# Side-chain replacements in a minibinder against a MobA-like protein

The target is an archaeal MobA-like NTP transferase domain-containing protein.

Target sequence: MIGTVILAAGESKRMGRPKLLLEVKGERVIDRVVNSFKDVADEVVVVLGHEPENLIPILGELEVRWEINEEYQEGMVSSIKTGVKTLKDCEALFLALGDQSIIKQDFLNAAIGAWKNGAKLVSPIHEDKKGHPVLFDQSLFEEILSLKREETLRKVIHEHDEDHELIDAGKWAIMDFDTPEDYQAVKEKF

Starting binder sequence: SAQEKVDSLSPEEQDHLARRLYLEAYFVLRANGVPLNTAKGAKELVDKLKAMTPAERIEWIRAQ

Predicted structure:
């Protein structure tokens, strides 16, 4: 059983413009992220935090599970833990960013294949940069849940470099979607 | 009354209140032990509130 944790707990960078609700090719960014996993993952949870009321009605329409991390201001690790706790019974989890408007199915399928062949950790890579989403085997869940608030997921990743499979992916895997220029680039190229 | 309270708000304030009432309902139901940890439960909450005006949501939440 494969699960997906979608991180959507952070603040919008601009007043009145939650970036997860911006549209790319006629589709909200959050819709695109959720829909990328519906054919691949058996369980999907969206982790909310900042102003969850802006997303709740949309997630209800998408028929996707969500959880509120009331401690989201402690940092991304608290939201990751919320998702891992929620899907703790899964054999592996994708960890996805809620604002990543492009996620290629070929990578998701290849990551699951690598995991089935023994990989404990699978990341996309493009031009020597690791990207998202990342797949974690359940053997890593307790280590993730033990992270302190000042620590990052990089600590767990570094401790397992030898079991870390890297899969060549396109630029989509490392793209930032933080500025109007990033949004325009997605519309023009993808 | 709940309706009078809603009517005293600007349209923008009413919209903000309407969205916040989803969050209030979530916490009240969670405190009452209602299972909201499934895609079906999440959808049922949203469908329930979406069928109500903000004033009706306020009264419904108070009754829970």
């Amino acid at each position: 059983m494969i699960g997906t944790v979608i991180l959507a707990a952070g603040e919008s960078k601009r007043m009145g413009r939650p970036k997860l609700l911006l549209e790319v090719k006629g589709e909200r960014v959050i819709d695109r992220v959720v829909n990328s996993f519906k054919d691949v993952a058996d369980e999907v949870v969206v982790v909310l935090g900042h102003e969850p009321e802006n997303l709740i009605p949309i997630l209800g329409e998408l028929e996707v599970r969500w959880e509120i991390n009331e401690e989201y201001q402690e940092g991304m690790v608290s939201s990751i833990k919320t998702g891992v706790k929620t899907l703790k019974d899964c054999e592996a989890l994708f960890l996805a960013l809620g604002d990543q408007s492009i996620i290629k199915q070929d990578f998701l399928n290849a990551a699951i294949g690598a995991w089935k062949n023994g990989a404990k950790l699978v990341s996309p890579i493009h031009e020597d940069k690791k990207g998202h989403p990342v797949l974690f085997d359940q053997s890593l869940f307790e280590e993730i849940l033990s992270l302190k608030r000042e620590e990052t997921l990089r600590k767990v990743i570094h401790e397992h470099d030898e079991d870390h499979e890297l899969i060549d992916a396109g630029k989509w895997a490392i793209m930032d979607f933080d500025t109007p220029e990033d949004y325009q680039a997605v519309k023009e190229k993808f | 009354s709940a309706q009078e309270k809603v009517d005293s708000l600007s349209p923008e304030e009413q919209d903000h209140l309407a969205r916040r009432l989803y969050l209030e309902a979530y916490f009240v139901l969670r405190a009452n032990g209602v299972p909201l940890n499934t895609a079906k439960g999440a959808k049922e909450l949203v469908d329930k509130l979406k069928a109500m005006t903000p004033a009706e949501r306020i009264e419904w939440i108070r009754a829970q």

All structures and outcomes here come from a model's predictions, and none is measured.

## Trial 1: R19S and K50E

What happens when the binder's Arg19 becomes serine and its Lys50 becomes glutamate?

Result: The pair is predicted to be very harmful. In the starting design, Arg19 in helix 2 touches target Glu53 and hydrogen-bonds to Asn54, while Lys50 in helix 3 forms a salt bridge with target Glu61. The variant cannot be placed reliably. Losing positive charge beside an acidic surface is a plausible cause, though neither replacement is isolated.

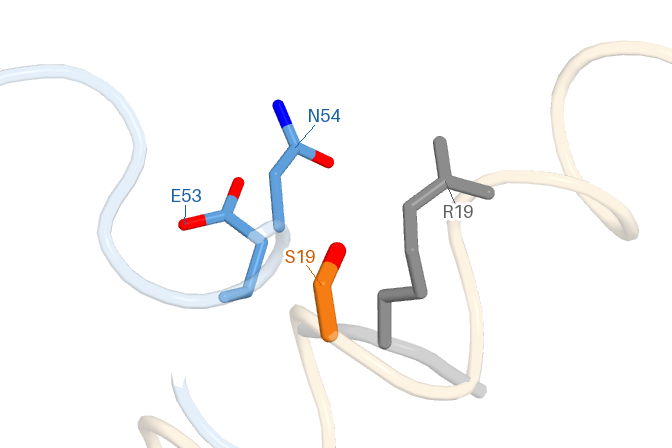
R19S, overlaid on the earlier pose near target Glu53 and Asn54, with the old side chain gray, the new one orange and target residues blue. These views use one predicted model apiece and draw its polar contacts as dashes; the description keeps to bonds found in a majority of the models.

## Trial 2: L23F

How does phenylalanine compare with Leu23 in the binder's helix 2?

Result: L23F is predicted to be harmful. Leucine rests against target Pro52, whereas the variant's placement is uncertain. The rigid aromatic ring may need more room than this spot offers.

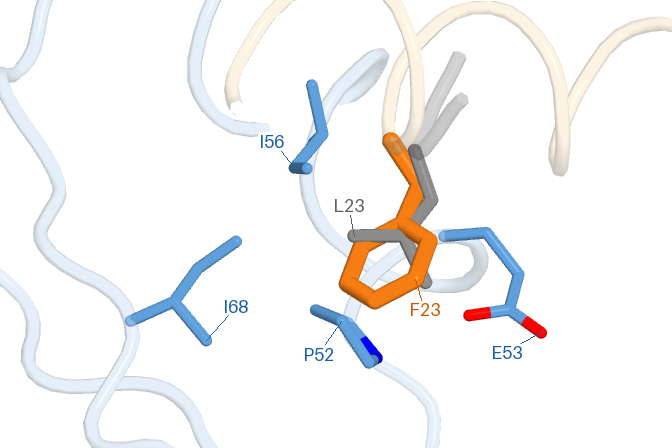
L23F beside target Pro52, Glu53, Ile56 and Ile68.

## Trial 3: N37Y

What does tyrosine do in place of the binder's loop residue Asn37?

Result: The prediction is that it is harmful. Asn37 makes a backbone hydrogen bond to target Arg65, and with tyrosine no dependable complex emerges. A backbone bond requires no particular side chain, but a bulky ring might disturb the loop's approach.

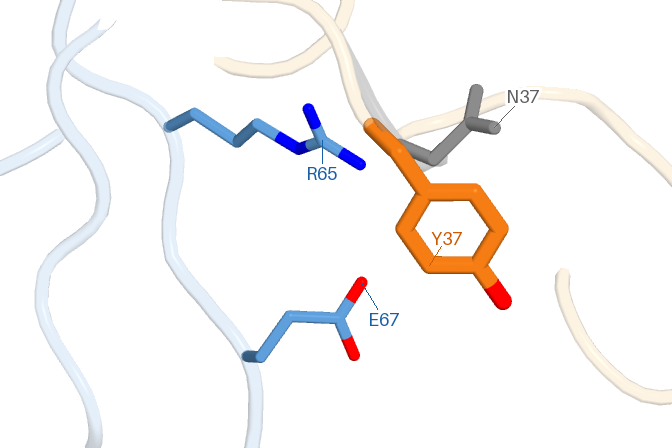
N37Y near target Arg65 and Glu67.

## Trial 4: R20L and N37Q

What follows from placing leucine at binder position 20, in helix 2, and glutamine at loop position 37?

Result: Together they are predicted to be helpful, and both enter the running best. Leu20 keeps arginine's contact with target Glu53, and Gln37 keeps the backbone bond to target Arg65. Binder Ala39 gains contact with target Glu63, while binder Arg30 loses its salt bridge to target Glu70. These shifts do not clearly explain the gain, and neither replacement can be credited alone.

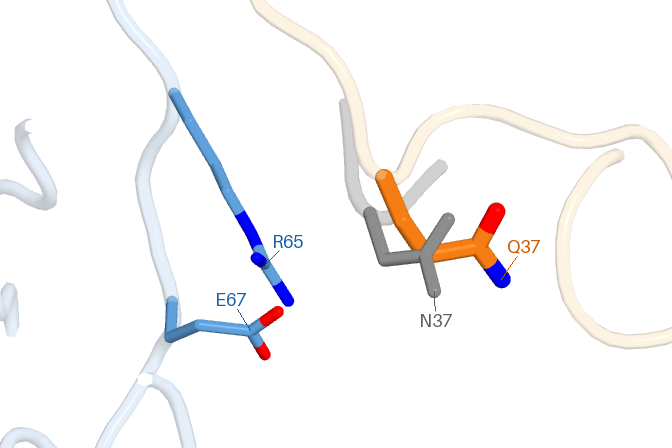
N37Q with target Arg65 and Glu67.

## Trial 5: L20M and R30G

How does the binder fare with methionine at position 20 and glycine at 30, both in helix 2?

Result: This combination is predicted to be strongly harmful. In the running best, Leu20 meets target Glu53 and Arg30 now pairs with target Glu67. The variant has no trustworthy placement. Glycine removes that charge and tends to weaken helices, making it a reasonable suspect, but methionine may contribute.

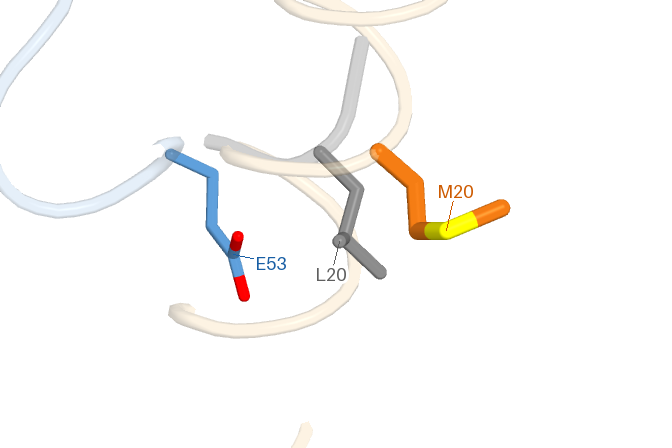
L20M, superimposed on the earlier pose, beside target Glu53.

## Trial 6: L20H and Q37Y

What if the binder instead takes histidine at position 20 and tyrosine at 37?

Result: A very harmful effect is predicted. Leu20's contact with target Glu53 and Gln37's backbone bond to target Arg65 give way to an uncertain arrangement. This agrees with the tyrosine in trial 3, although histidine's share is unknown.

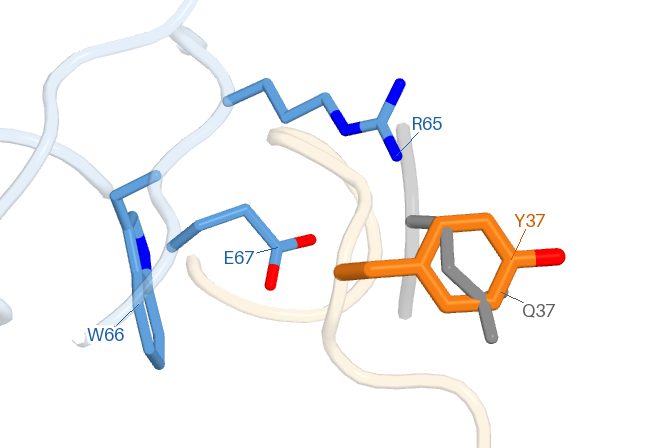
Q37Y near target Arg65, Trp66 and Glu67.

## Trial 7: K43N

What is the effect of exchanging Lys43, in the binder's helix 3, for asparagine?

Result: The exchange is predicted to be severely harmful. Lysine lies against target Glu63, and without it the model cannot settle on a complex. Asparagine is shorter, uncharged and less suited to helices, any of which could matter.

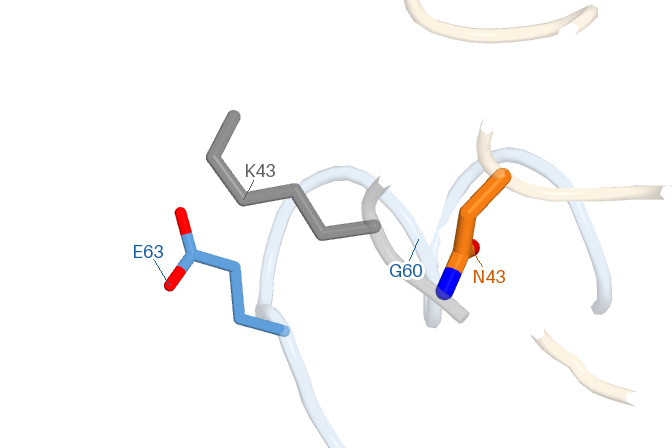
K43N beside target Gly60 and Glu63.

## Trial 8: L23V

How does valine serve at binder position 23?

Result: Valine is predicted to be very helpful and joins the running best. Leu23 touches target Pro52 and Ile56, whereas Val23 touches Pro52 and Glu53. Binder Tyr26 gains a hydrogen bond to the backbone of target Ile68, and binder Leu36 gains a backbone bond to target Arg65 and contact with Trp66. Meanwhile, binder Val46 leaves target Ile56 and Pro57, and binder Lys50 loses its salt bridge. Taken with L23F, this suggests that a smaller side chain lets the binder seat better.

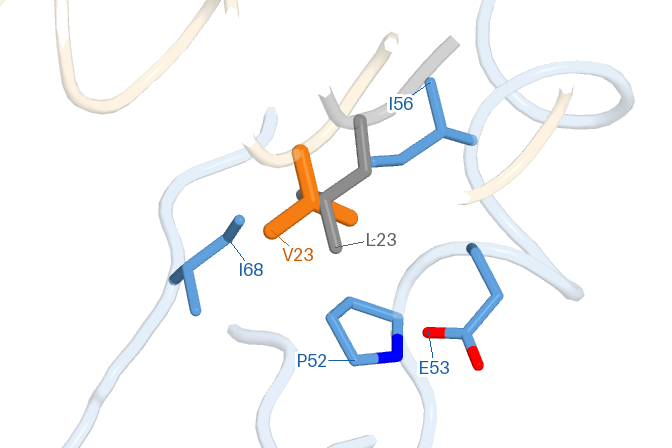
L23V among target Pro52, Glu53, Ile56 and Ile68.

## Trial 9: V46I

What comes of extending Val46, in the binder's helix 3, to isoleucine?

Result: V46I is predicted to be highly harmful. Valine here touches target Gly60, and isoleucine also reaches Ile56 and Trp66. Binder Arg19 gains target Pro57, while binder Ala39 loses target Glu63. Added contact need not mean a better fit: the extra carbon may shift the helix.

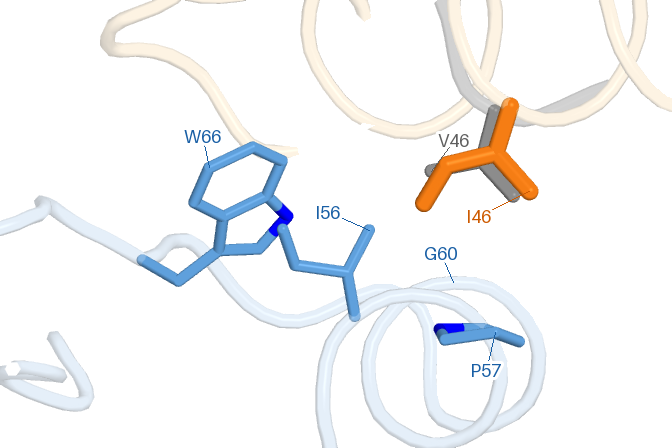
V46I with target Ile56, Pro57, Gly60 and Trp66.

## Trial 10: A42Q

What happens when Ala42, also in the binder's helix 3, becomes glutamine?

Result: Predicted to be helpful, this replacement is carried forward. Alanine touches only target Trp66, while glutamine also meets Arg65 and hydrogen-bonds to the Trp66 backbone. Its amide appears well suited to reaching this target strand. Binder Ala39 gains target Arg65 and binder Lys50 regains its bridge to target Glu61, although the Tyr26 and Leu36 interactions added in trial 8 disappear.

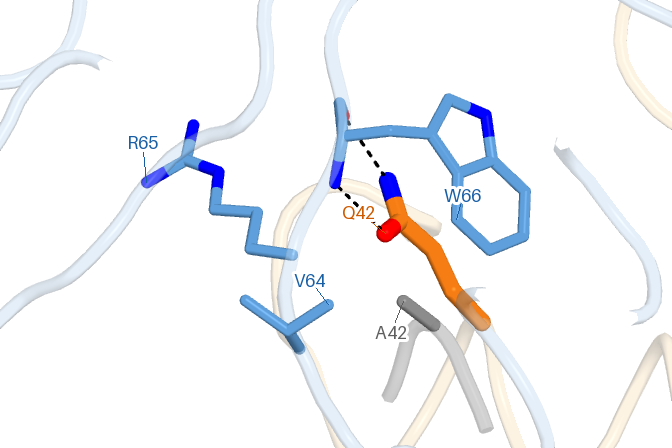
A42Q alongside target Val64, Arg65 and Trp66.

## Trial 11: V46W

How does tryptophan compare with valine at binder position 46?

Result: Tryptophan is predicted to be very harmful. Valine now sits against target Ile56, Pro57 and Gly60. Tryptophan gives up Ile56 and hydrogen-bonds to Glu61. Binder Tyr22 trades target Pro57 for Trp66, and binder Ala39 loses target Val64. As with isoleucine, extra bulk against the target helix seems to displace neighboring contacts.

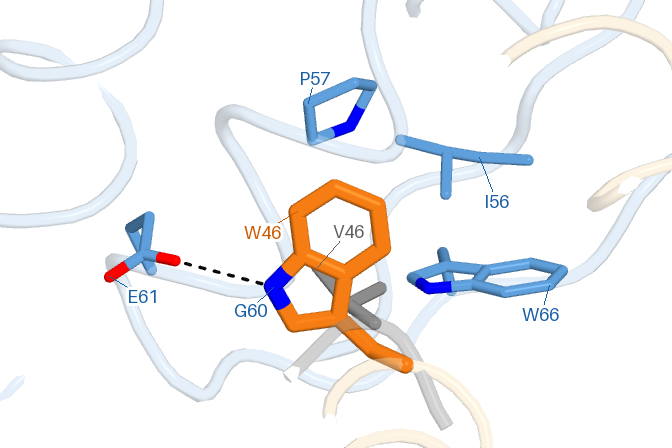
V46W near target Ile56, Pro57, Gly60, Glu61 and Trp66.

## Trial 12: Y22L and Y26E

What if Tyr22 and Tyr26 in the binder's helix 2 become leucine and glutamate, respectively?

Result: The double replacement is predicted to be harmful. Leu22 retains contact with target Ile56 and Pro57. Glu26 still touches target Trp66 and adds a hydrogen bond to it, but loses Ile68. A charged group may suit this hydrophobic patch less than a ring does, though the two effects cannot be separated.

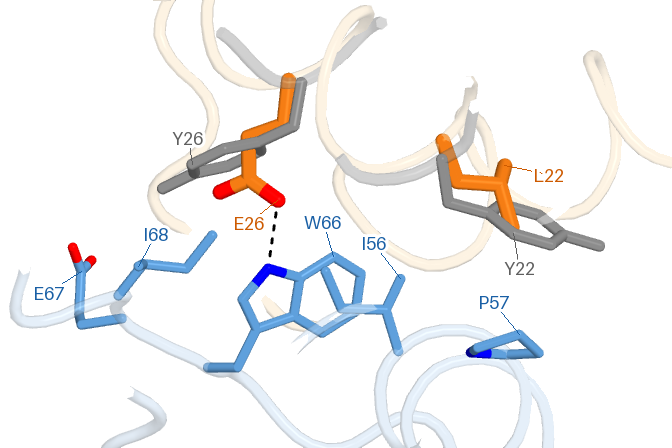
Y26E and Y22L with target Ile56, Pro57, Trp66, Glu67 and Ile68.

## Trial 13: K43N

How does asparagine at position 43 behave now that the binder carries Val23 and Gln42?

Result: Again it is predicted to be very harmful. Asn43 touches target Glu63 as lysine does, but binder Val46 loses target Gly60. Contact alone seems insufficient, so lysine's charge, reach or helix preference may be what counts.

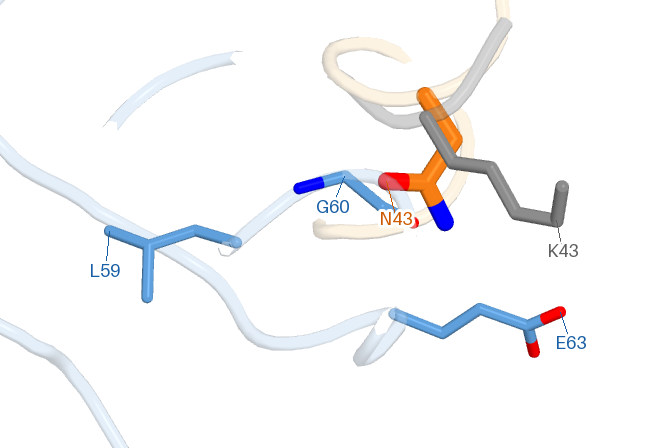
K43N near target Leu59, Gly60 and Glu63.

## Trial 14: Q37E

What does glutamate do in place of glutamine at binder position 37?

Result: It is predicted to be harmless, with no clear gain, so the running best keeps Gln37. The backbone bond to target Arg65 persists and no salt bridge appears, suggesting that the added charge matters little.

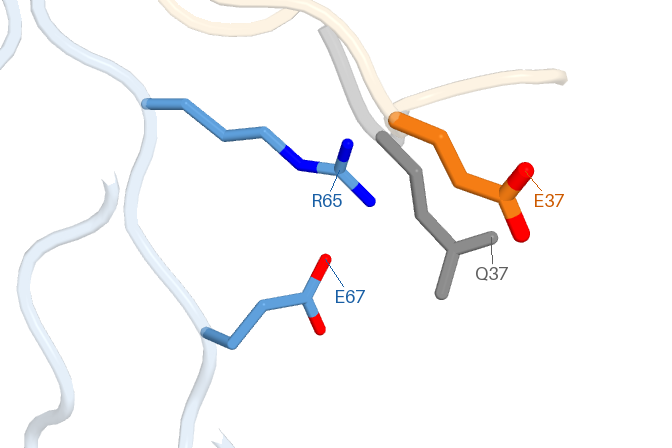
Q37E beside target Arg65 and Glu67.

## Trial 15: Y26F

What follows from removing the hydroxyl of binder Tyr26 to give phenylalanine?

Result: The change is predicted to be helpful, and Phe26 is kept. Both rings lie against target Trp66 and Ile68. A less polar ring may suit this patch better, but the contacts offer no clear explanation. The only new one brings binder Arg30 near target Arg65, a normally unfavorable meeting of like charges.

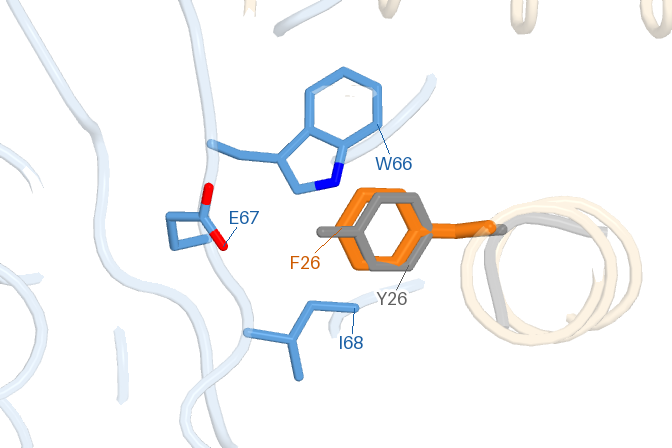
Y26F with target Trp66, Glu67 and Ile68.

## Trial 16: R19P

How does the binder's helix 2 respond to proline in place of Arg19?

Result: Proline is predicted to be harmful. It still touches target Glu53 but loses arginine's hydrogen bond to target Asn54, and binder His16 loses its bond to Glu53. Lacking a backbone amide hydrogen, proline may also distort the helix.

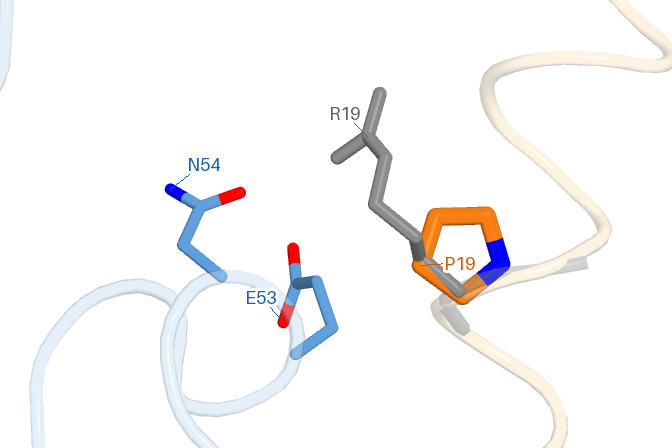
R19P near target Glu53 and Asn54.

## Trial 17: H16R and Q42Y

What happens with arginine at binder position 16, in helix 2, and tyrosine at 42?

Result: Jointly they are predicted to be severely harmful. In the running best, His16 hydrogen-bonds to target Glu53 and Gln42 to the backbone of target Trp66. The variant's position is unresolved. Tyrosine might crowd the strand that glutamine reaches, but either replacement could be responsible.

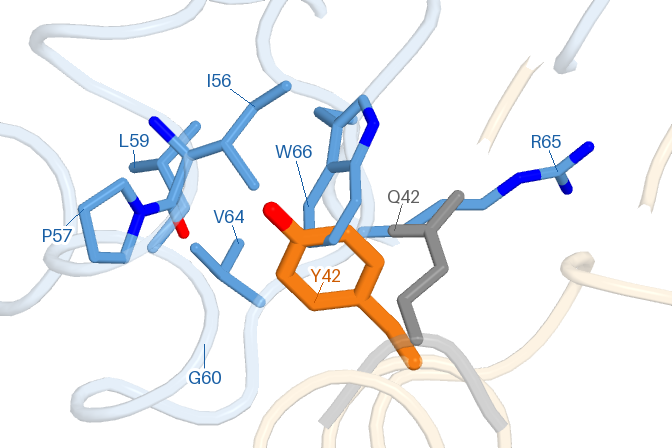
Q42Y, overlaid on the earlier pose, among target Ile56, Pro57, Leu59, Gly60, Val64, Arg65 and Trp66.

## Trial 18: K50R

How does arginine compare with lysine at binder position 50?

Result: The swap is predicted to be essentially neutral, and Lys50 stays. Arginine preserves the salt bridge with target Glu61, rests against that residue and hydrogen-bonds to the backbone of target Pro57. The shared positive charge probably matters more than these additions.

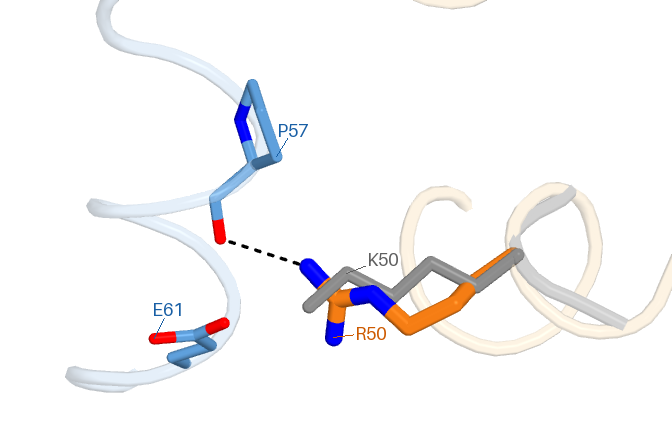
K50R beside target Pro57 and Glu61.

## What the target wants from a binder

The overall best carries R20L, L23V, Y26F, N37Q and A42Q. It is predicted to be far better than the start, with a confidently modelled interface.

Final binder sequence: SAQEKVDSLSPEEQDHLARLLYVEAFFVLRANGVPLQTAKGQKELVDKLKAMTPAERIEWIRAQ

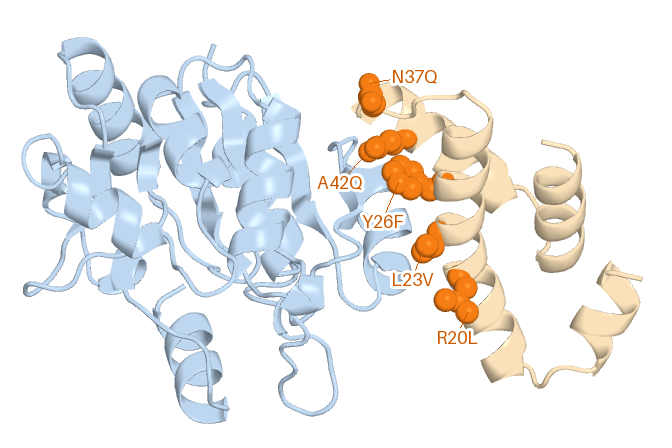
The whole final complex, with the target pale blue, the binder pale orange and side chains that differ from the start as orange spheres.

The predictions favor a nonpolar center, with binder Tyr22 against target Ile56 and Pro57, Phe26 against target Trp66 and Ile68, and Phe27 against target Ile68 and Glu70. Compact valines are preferred at binder positions 23 and 46, facing the target helix. Along the target strand, they favor glutamine at 42, bonding to the Trp66 backbone, and glutamine or glutamate at 37, retaining the backbone bond to Arg65.

Around this center, the favored binder meets an acidic surface with His16 and Arg19 near target Glu53, Lys43 beside target Glu63, and lysine or arginine at 50 opposite target Glu61. The predictions argue against larger side chains at binder positions 23 and 46, tyrosine at 37, asparagine at 43 and proline at 19. Glycine at 30, glutamate at 26 or 50 and tyrosine at 42 also look risky, though that evidence comes only from paired replacements.